Substitutions in an antibody Fv modelled against an archaeal PRC-barrel protein

The target is a PRC-barrel domain-containing protein from Archaea.

Target sequence: MLEEASELMGLQVYTSAGIYLGNVTNLVIDIDKKKVEGLFINETNPLLVEESKAVSVPFRWIQSIGDIIILRYFPKRVSSKKPAAKI

Starting Fv, with each chain numbered sequentially: VH: EVQLVESGGGLVQPGGSLRLSCAASGFNISKYYMNWVRQAPGKGLEWVSYIELVLGDTYYADSVKGRFTISRDNAKNSLYLQMNSLRAEDTAVYYCARELPPTEDRPPGLDLEYWGQGTLVTVSS VL: DIVMTQSPLSLPVTPGEPASISCRSSQSLLDSLGYELLDWYLQKPGQSPQLLIYLLSNRASGVPDRFSGSGSGTDFTLKISRVEAEDVGVYYCMQSYHLLTFGQGTRLEIK

In silico complex, binder last:
């Protein structure tokens, strides 16, 4: 739902270990299915993502949404060029 | 210990309805992707439905879309499958299945790690 | 719909010999994260299915290393380096790229 999706904007995102990742800046939407496919985070915590690069977090990586978003999974360190397969 | 126990199967006439239940223990159902998978006697596995974790969106195989409804009750730690307009080809053992959860080194997927014992649904005149 | 086609459908094997099961998908199962979204399941006689291999090549907990999965794109293979009597059952591949679809199954039998 677009109304539910707008409530995600600006929320803080944390890993399951409680480490701050960044704030939701955009949503990834599947237009054909009219569903939210992921969260886009423009500025990330450099401890988690090399060079604080933007990331797209698939929706199935989310554990819960409340005042903050808690992820059920995030790689220990995301390289800007490494495929997720090695994780 | 993770356990999934299906119930509610039985004999029903074509066009009838049944509601299957899957009681979960050893984990909180609200934190995992849950699935129904069925197997007609002597036949292979067929995925039926899953319910999405966070927003609760529901997904169905084409063979059951519009007739079956998956739901969950987090307070009762249970998954349900409401089956309407039943047909002979719906005769099967119905399994409840839980996803393989992510680890530090492994992202979440729709891999079906835990399965219940199944409950038999027979649709016959 | 993604169609999953297995071959052979029946596979008699002498104990101690290798076995190989093929699975072909009607489209690529490679996701944007680099994962091949292909699983293998085993259903032993009289039992519920069990996860054997997930994400192409990763063995589920308790699965012996004689089981291995490989492939890419649309062509996938499950290999058993030395078949044991406990390996009898029906093997299913499954895609999870778009919804979930099982192959029709391969019955492995001891000969």
């Amino acid at each position: 739902m677009l109304e539910e999706a707008s409530e995600l904007m600006g929320l803080q995102v944390y890993t399951s270990a409680g480490i701050y990742l960044g704030n939701v800046t955009n949503l990834v939407i599947d237009i054909d299915k009219k569903k939210v496919e992921g969260l886009f985070i423009n500025e990330t915590n450099p401890l988690l993502v090399e060079e604080s690069k933007a990331v797209s977090v698939p929706f199935r990586w989310i554990q819960s949404i409340g005042d903050i978003i808690i992820l059920r999974y995030f790689p220990k360190r995301v390289s800007s060029k490494k495929p997720a397969a090695k994780i | 210990e993770v356990q999934l126990v299906e119930s509610g199967g039985g004999l029903v006439q074509p066009g009838g309805s049944l509601r299957l239940s899957c009681a979960a223990s050893g984990f909180n159902i609200s934190k995992y992707y849950m699935n129904w998978v069925r197997q007609a006697p002597g036949k292979g596995l067929e995925w039926v439905s899953y319910i999405e974790l966070v927003l609760g969106d529901t997904y169905y195989a084409d063979s059951v879309k519009g007739r079956f409804t998956i739901s969950r009750d987090n307070a009762k730690n249970s998954l349900y499958l409401q089956m309407n307009s039943l047909r002979a080809e719906d005769t099967a053992v119905y399994y409840c299945a839980r996803e393989l959860p992510p680890t530090e080194d492994r992202p979440p997927g729709l891999d079906l790690e835990y399965w219940g014992q199944g409950t038999l649904v027979t649709v016959s005149s | 719909d993604i169609v999953m086609t297995q071959s052979p459908l029946s596979l008699p094997v002498t104990p101690g010999e290798p076995a190989s099961i093929s699975c072909r998908s009607s489209q690529s199962l490679l996701d944007s994260l680099g994962y091949e979204l292909l699983d293998w399941y085993l259903q032993k006689p009289g039992q519920s299915p069990q996860l054997l291999i997930y994400l192409l090549s990763n063995r589920a907990s308790g699965v012996p290393d004689r089981f291995s999965g490989s492939g890419s794109g649309t062509d996938f293979t499950l290999k058993i380096s030395r078949v044991e009597a406990e390996d009898v059952g029906v093997y299913y591949c499954m895609q999870s790229y778009h919804l979930l679809t099982f192959g029709q199954g391969t019955r492995l039998e001891i000969k």

All structures and binding outcomes here are computer predictions, not measurements.

The first mutant combines heavy p.Glu52Ile and p.Glu99Asp. In the parent, the best design so far, Glu52 in CDR-H2 grazes target Phe59, and Glu99 in CDR-H3 forms a salt bridge with target Arg72. The calculation disfavors the pair and yields no reliable pose, so the parent is kept. The shorter aspartate may not reach Arg72, but either substitution could be responsible.

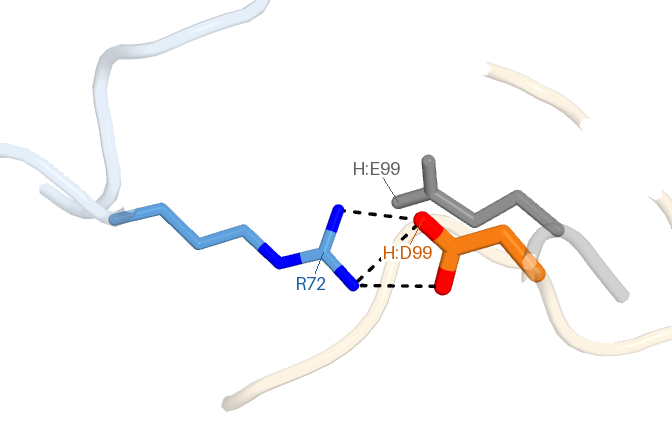
Heavy p.Glu99Asp beside target Arg72, with the old side chain gray, the new one orange and target residues blue. Each close-up shows one of several predicted models, with close polar atoms joined by dashes; the description keeps to bonds found in a majority of the models.

Heavy p.Pro107Asp replaces a CDR-H3 proline that rests against target Trp61 and Tyr73. This mutant is also disfavored, and its placement is uncertain. Proline stiffens a loop and offers a nonpolar face to aromatic rings, and a charged aspartate probably does neither job.

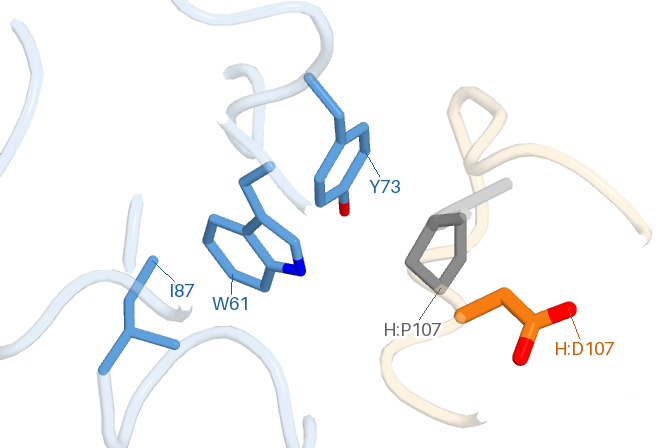
Heavy p.Pro107Asp with target Trp61, Tyr73 and Ile87.

In CDR-H1, heavy p.Tyr33Trp enlarges a ring that lies against target Arg60. The calculation is indifferent, and tyrosine stays. Tryptophan makes no lasting contact with the target, which suggests that this packing contributes only modestly.

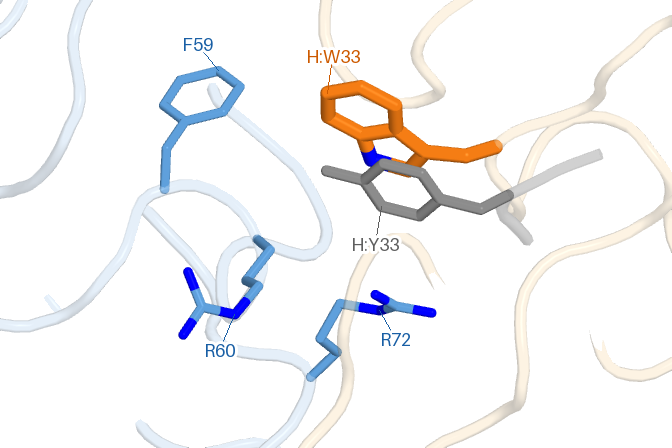
Heavy p.Tyr33Trp with target Phe59, Arg60 and Arg72.

Heavy p.Leu53Ala trims a CDR-H2 side chain that packs against target Arg72. The substitution is disfavored, leaving no dependable model of the complex. Arginine has a hydrocarbon stem and a flat head against which nonpolar groups can rest, and alanine is probably too short to reach them.

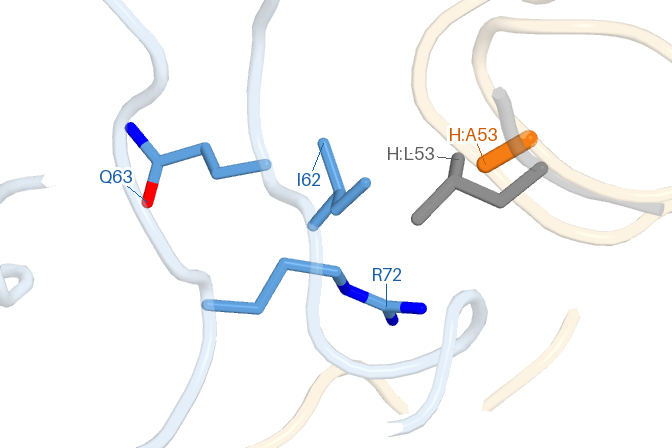
Heavy p.Leu53Ala with target Ile62, Gln63 and Arg72.

Heavy p.Glu104Ser removes a CDR-H3 glutamate that lies along target Lys76 and forms a salt bridge with it. The mutant is neither favored nor disfavored, and the parent stands. Serine only brushes target Tyr73. The lost bridge appears dispensable, as ion pairs often are when water competes for both charges.

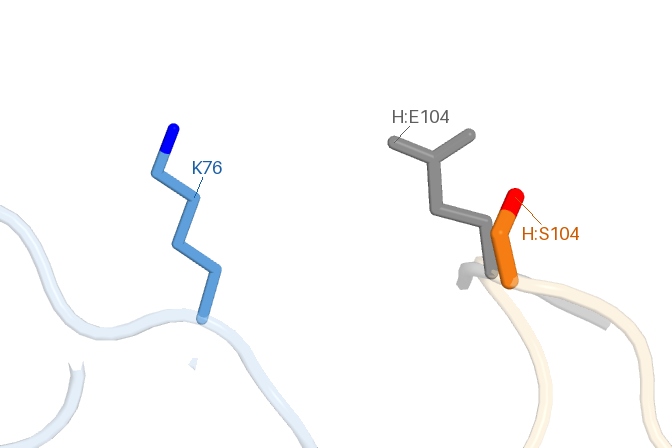
Heavy p.Glu104Ser with target Lys76.

Heavy p.Lys31Glu reverses a charge in CDR-H1, where the lysine just reaches target Gln63 and Arg72. The calculation shows no preference, so lysine remains. Glutamate skims Arg72, and heavy Thr58 gains a backbone hydrogen bond to target Lys35. Position 31 may be too peripheral for its charge to matter.

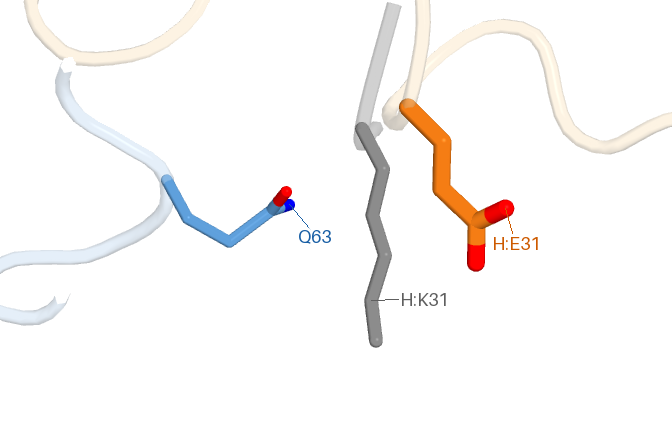
Heavy p.Lys31Glu with target Gln63.

Light p.Leu33Asn puts a polar amide in place of a CDR-L1 leucine that packs against target Trp61. The calculation favors this mutant, which becomes the parent. Asparagine rests on the same tryptophan, so the contacts do not explain the gain or establish a need for polarity.

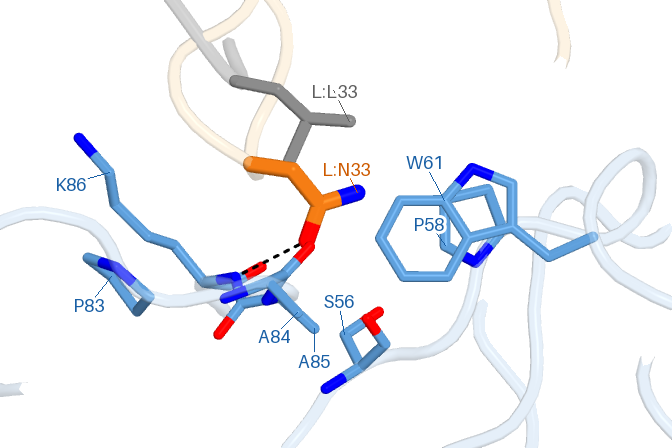
Light p.Leu33Asn with nearby target residues, including Pro58 and Trp61.

Heavy p.Glu52Asp and p.Pro102Leu come together. In this parent, Glu52 packs against target Phe59, while Pro102 in CDR-H3 meets target Arg72 and Tyr73. The combination is disfavored and dropped. Asp52 scarcely reaches Phe59, and Leu102 keeps Arg72 but loses Tyr73, although heavy Leu110 gains contact with target Arg60. Looser packing on either aromatic ring could account for the result.

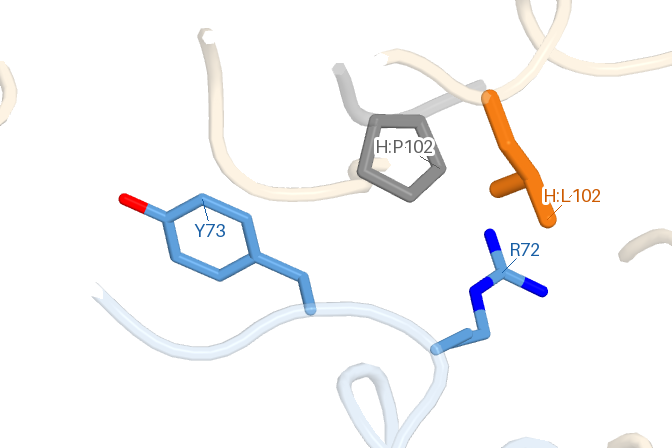
Heavy p.Pro102Leu with target Arg72 and Tyr73.

Heavy p.Tyr59Phe removes the hydroxyl from a CDR-H2 ring lying on target Lys35, and p.Pro101Arg replaces a heavy CDR-H3 residue with no stable target contact. The pair is neutral in the calculation and is not kept. Phenylalanine still packs on Lys35, suggesting that the ring suffices, and Arg101 finds no steady partner. Heavy Leu53 gains target Gln63 and heavy Leu110 gains target Arg60, while heavy Pro102 loses target Tyr73.

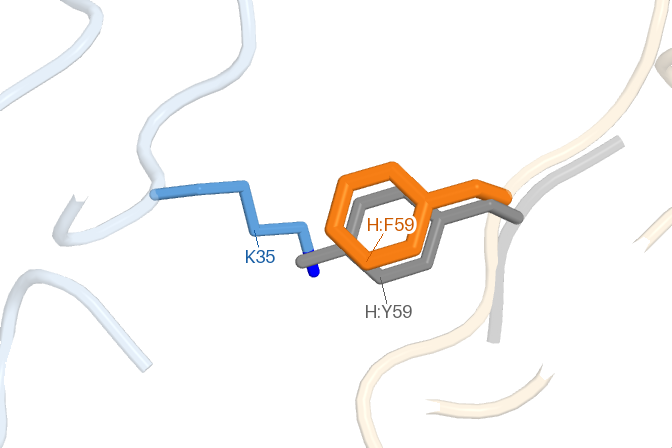
Heavy p.Tyr59Phe with target Lys35.

Light p.Leu37Tyr introduces an aromatic ring where a CDR-L1 leucine grazes target Arg60. It is favored by the calculation and carried forward. Tyrosine itself still only grazes Arg60, but heavy Leu110 now packs against that arginine, and heavy Val54 loses target Phe59. The benefit may be indirect, through the seating of CDR-H3, although the Leu110 contact also appears in mutants that bring no gain.

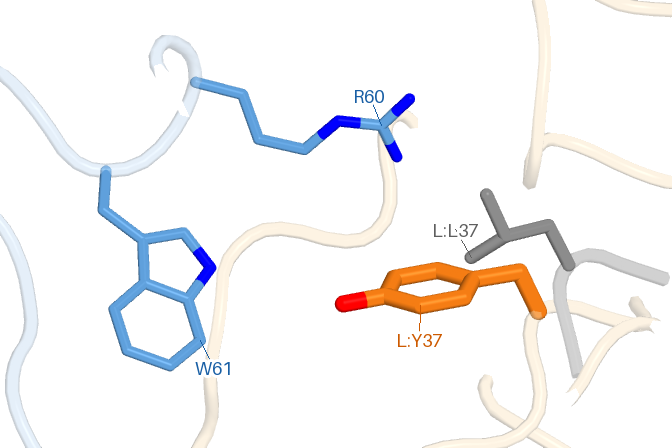
Light p.Leu37Tyr with target Arg60 and Trp61.

Heavy p.Leu53Pro and p.Asp57Pro replace CDR-H2 residues that pack against target Arg72 and Lys35, respectively. The calculation disfavors the mutant, and the parent is retained. The Fv shifts on the target, leaving Pro53 in faint contact with Gln63 and Arg72 and Pro57 with no steady partner. Light Tyr37 gains packing and light Tyr97 a backbone hydrogen bond at target Arg60, but heavy Tyr33, Glu52 and Val54 lose target Arg60, Phe59 and Ile62, respectively. Proline restricts the backbone, so either substitution may distort the loop.

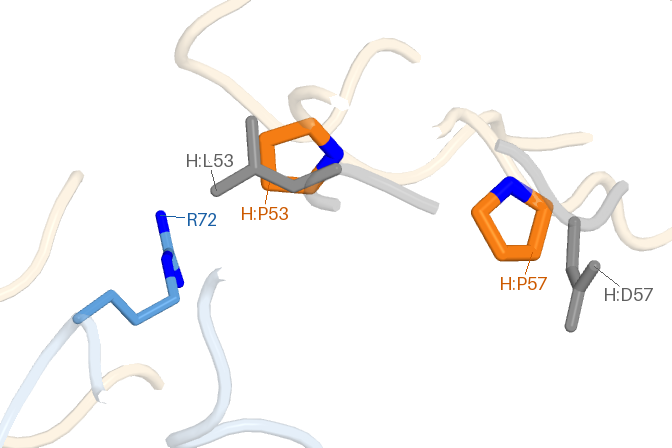
Heavy p.Leu53Pro and p.Asp57Pro near target Arg72, with the old binder laid onto the new pose.

Heavy p.Leu53Phe is paired with light p.Asn33Ile, at positions that contact target Arg72 and Trp61, respectively. This mutant is strongly favored, and both substitutions enter the parent. Phe53 spans target Gln63 and Arg72, Ile33 reaches target Tyr73 as well as Trp61, and heavy Val54 regains target Phe59. A flat ring suits amide and guanidinium groups, and isoleucine suits aromatic faces. Broader packing probably explains the gain, but neither substitution can be credited alone.

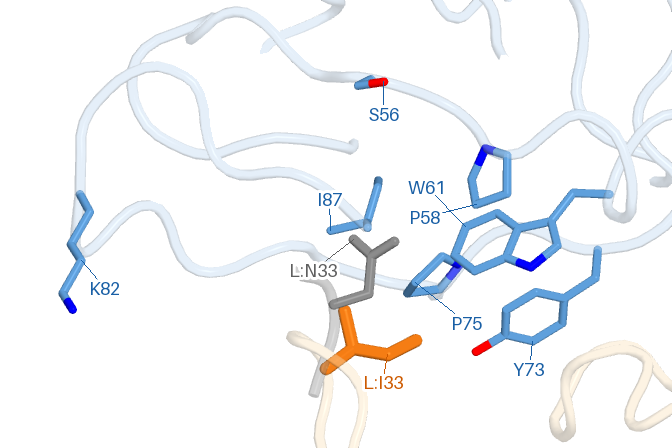
Light p.Asn33Ile with nearby target residues, including Trp61, Tyr73 and Pro75.

Heavy p.Gly109Trp adds a bulky side chain to CDR-H3, where glycine lightly touches target Arg60. The calculation disfavors it, and glycine stays. Tryptophan packs against target Trp61, but neighboring heavy Pro108 loses its packing on Arg60. The loop may need the small size or backbone freedom of glycine more than a new aromatic contact.

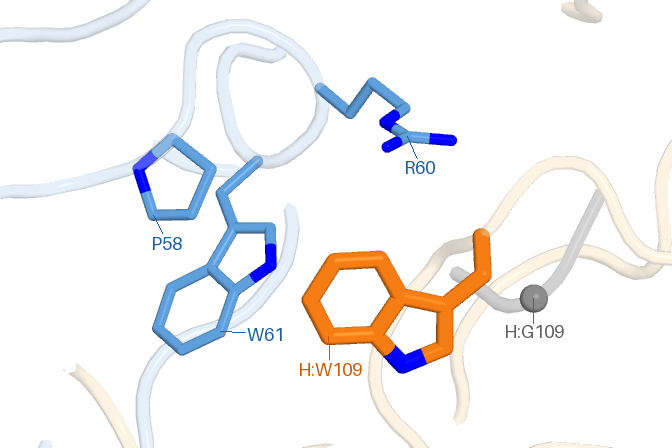
Heavy p.Gly109Trp with target Pro58, Arg60 and Trp61.

Heavy p.Asp57Gln lengthens and neutralizes a CDR-H2 side chain that now only skims target Met1 and Lys35. The substitution is favored and joins the parent. Glutamine packs against target Val36, in a strand, and hydrogen bonds to its backbone. Its extra reach and its amide, which can both donate and accept hydrogen bonds, probably suit this strand better than a short carboxylate.

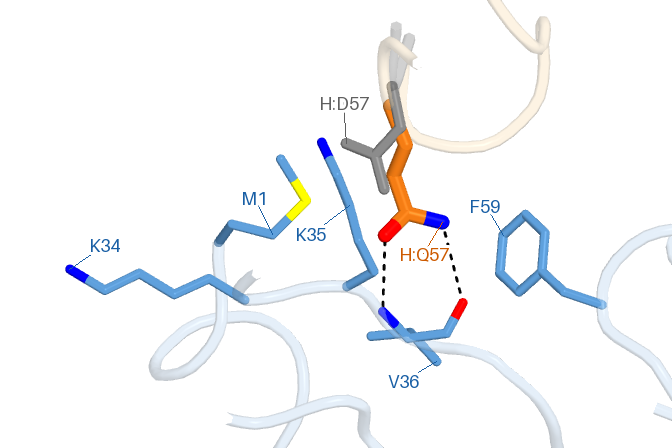
Heavy p.Asp57Gln with target Met1, Lys34, Lys35, Val36 and Phe59.

Heavy p.Thr103Pro alters a CDR-H3 residue in slight contact with target Tyr73. The mutant is disfavored and set aside. Proline has no steady target contact, yet effects spread across the heavy chain. Tyr33 and Phe53 lose target Arg72, Leu55 trades target Ile65 for Ala5 and Val36, and Glu99 gains a salt bridge with target Arg60. A further proline after heavy Pro101 and Pro102 may reshape the loop and unsettle the packing around Arg72.

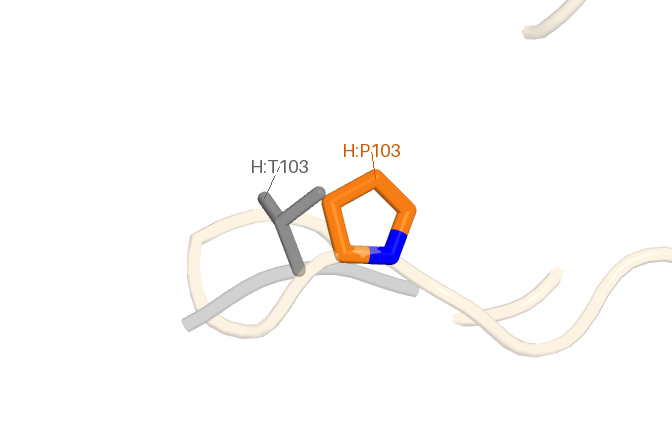
Heavy p.Thr103Pro, with no target residue near enough to be drawn.

The best design carries heavy p.Leu53Phe and p.Asp57Gln with light p.Leu33Ile and p.Leu37Tyr. The calculation strongly favors it over the starting Fv and models its interface with confidence.

Its sequence is: VH: EVQLVESGGGLVQPGGSLRLSCAASGFNISKYYMNWVRQAPGKGLEWVSYIEFVLGQTYYADSVKGRFTISRDNAKNSLYLQMNSLRAEDTAVYYCARELPPTEDRPPGLDLEYWGQGTLVTVSS VL: DIVMTQSPLSLPVTPGEPASISCRSSQSLLDSIGYEYLDWYLQKPGQSPQLLIYLLSNRASGVPDRFSGSGSGTDFTLKISRVEAEDVGVYYCMQSYHLLTFGQGTRLEIK

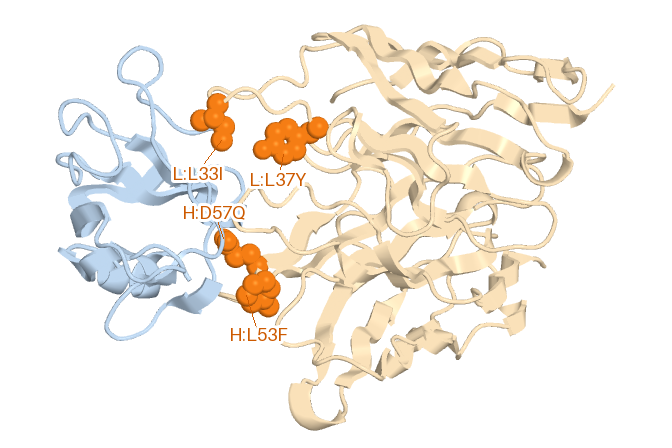
The final complex, with the target pale blue, the binder pale orange and side chains that differ from the start as orange spheres.

Against this target, the predictions favor close packing around Arg72 and the helical residues Phe59, Arg60 and Trp61. Target Arg72 is met by a large nonpolar side chain at heavy 53, phenylalanine in the best design, and by a salt bridge from heavy Glu99. Heavy Val54 and Leu55 cover the hydrophobic patch of target Phe59, Ile62 and Ile65, with heavy Glu52 also on Phe59. Heavy Pro102, Pro107 and Pro108, together with light Ile33, supply nonpolar surfaces for target Trp61 and Tyr73. Beside target Arg60, tyrosine is favored over leucine at light 37. The strand bearing target Lys35 and Val36 suits an aromatic ring at heavy 59 and a long, neutral amide at heavy 57.

Changing the charge at heavy 31 or 104 makes little predicted difference. The predictions weigh against alanine at heavy 53, aspartate at heavy 107, tryptophan at heavy 109 and proline at heavy 103. With less certainty, because these substitutions come in pairs, they also discourage prolines in CDR-H2 and replacement of heavy Glu52, Glu99 or Pro102.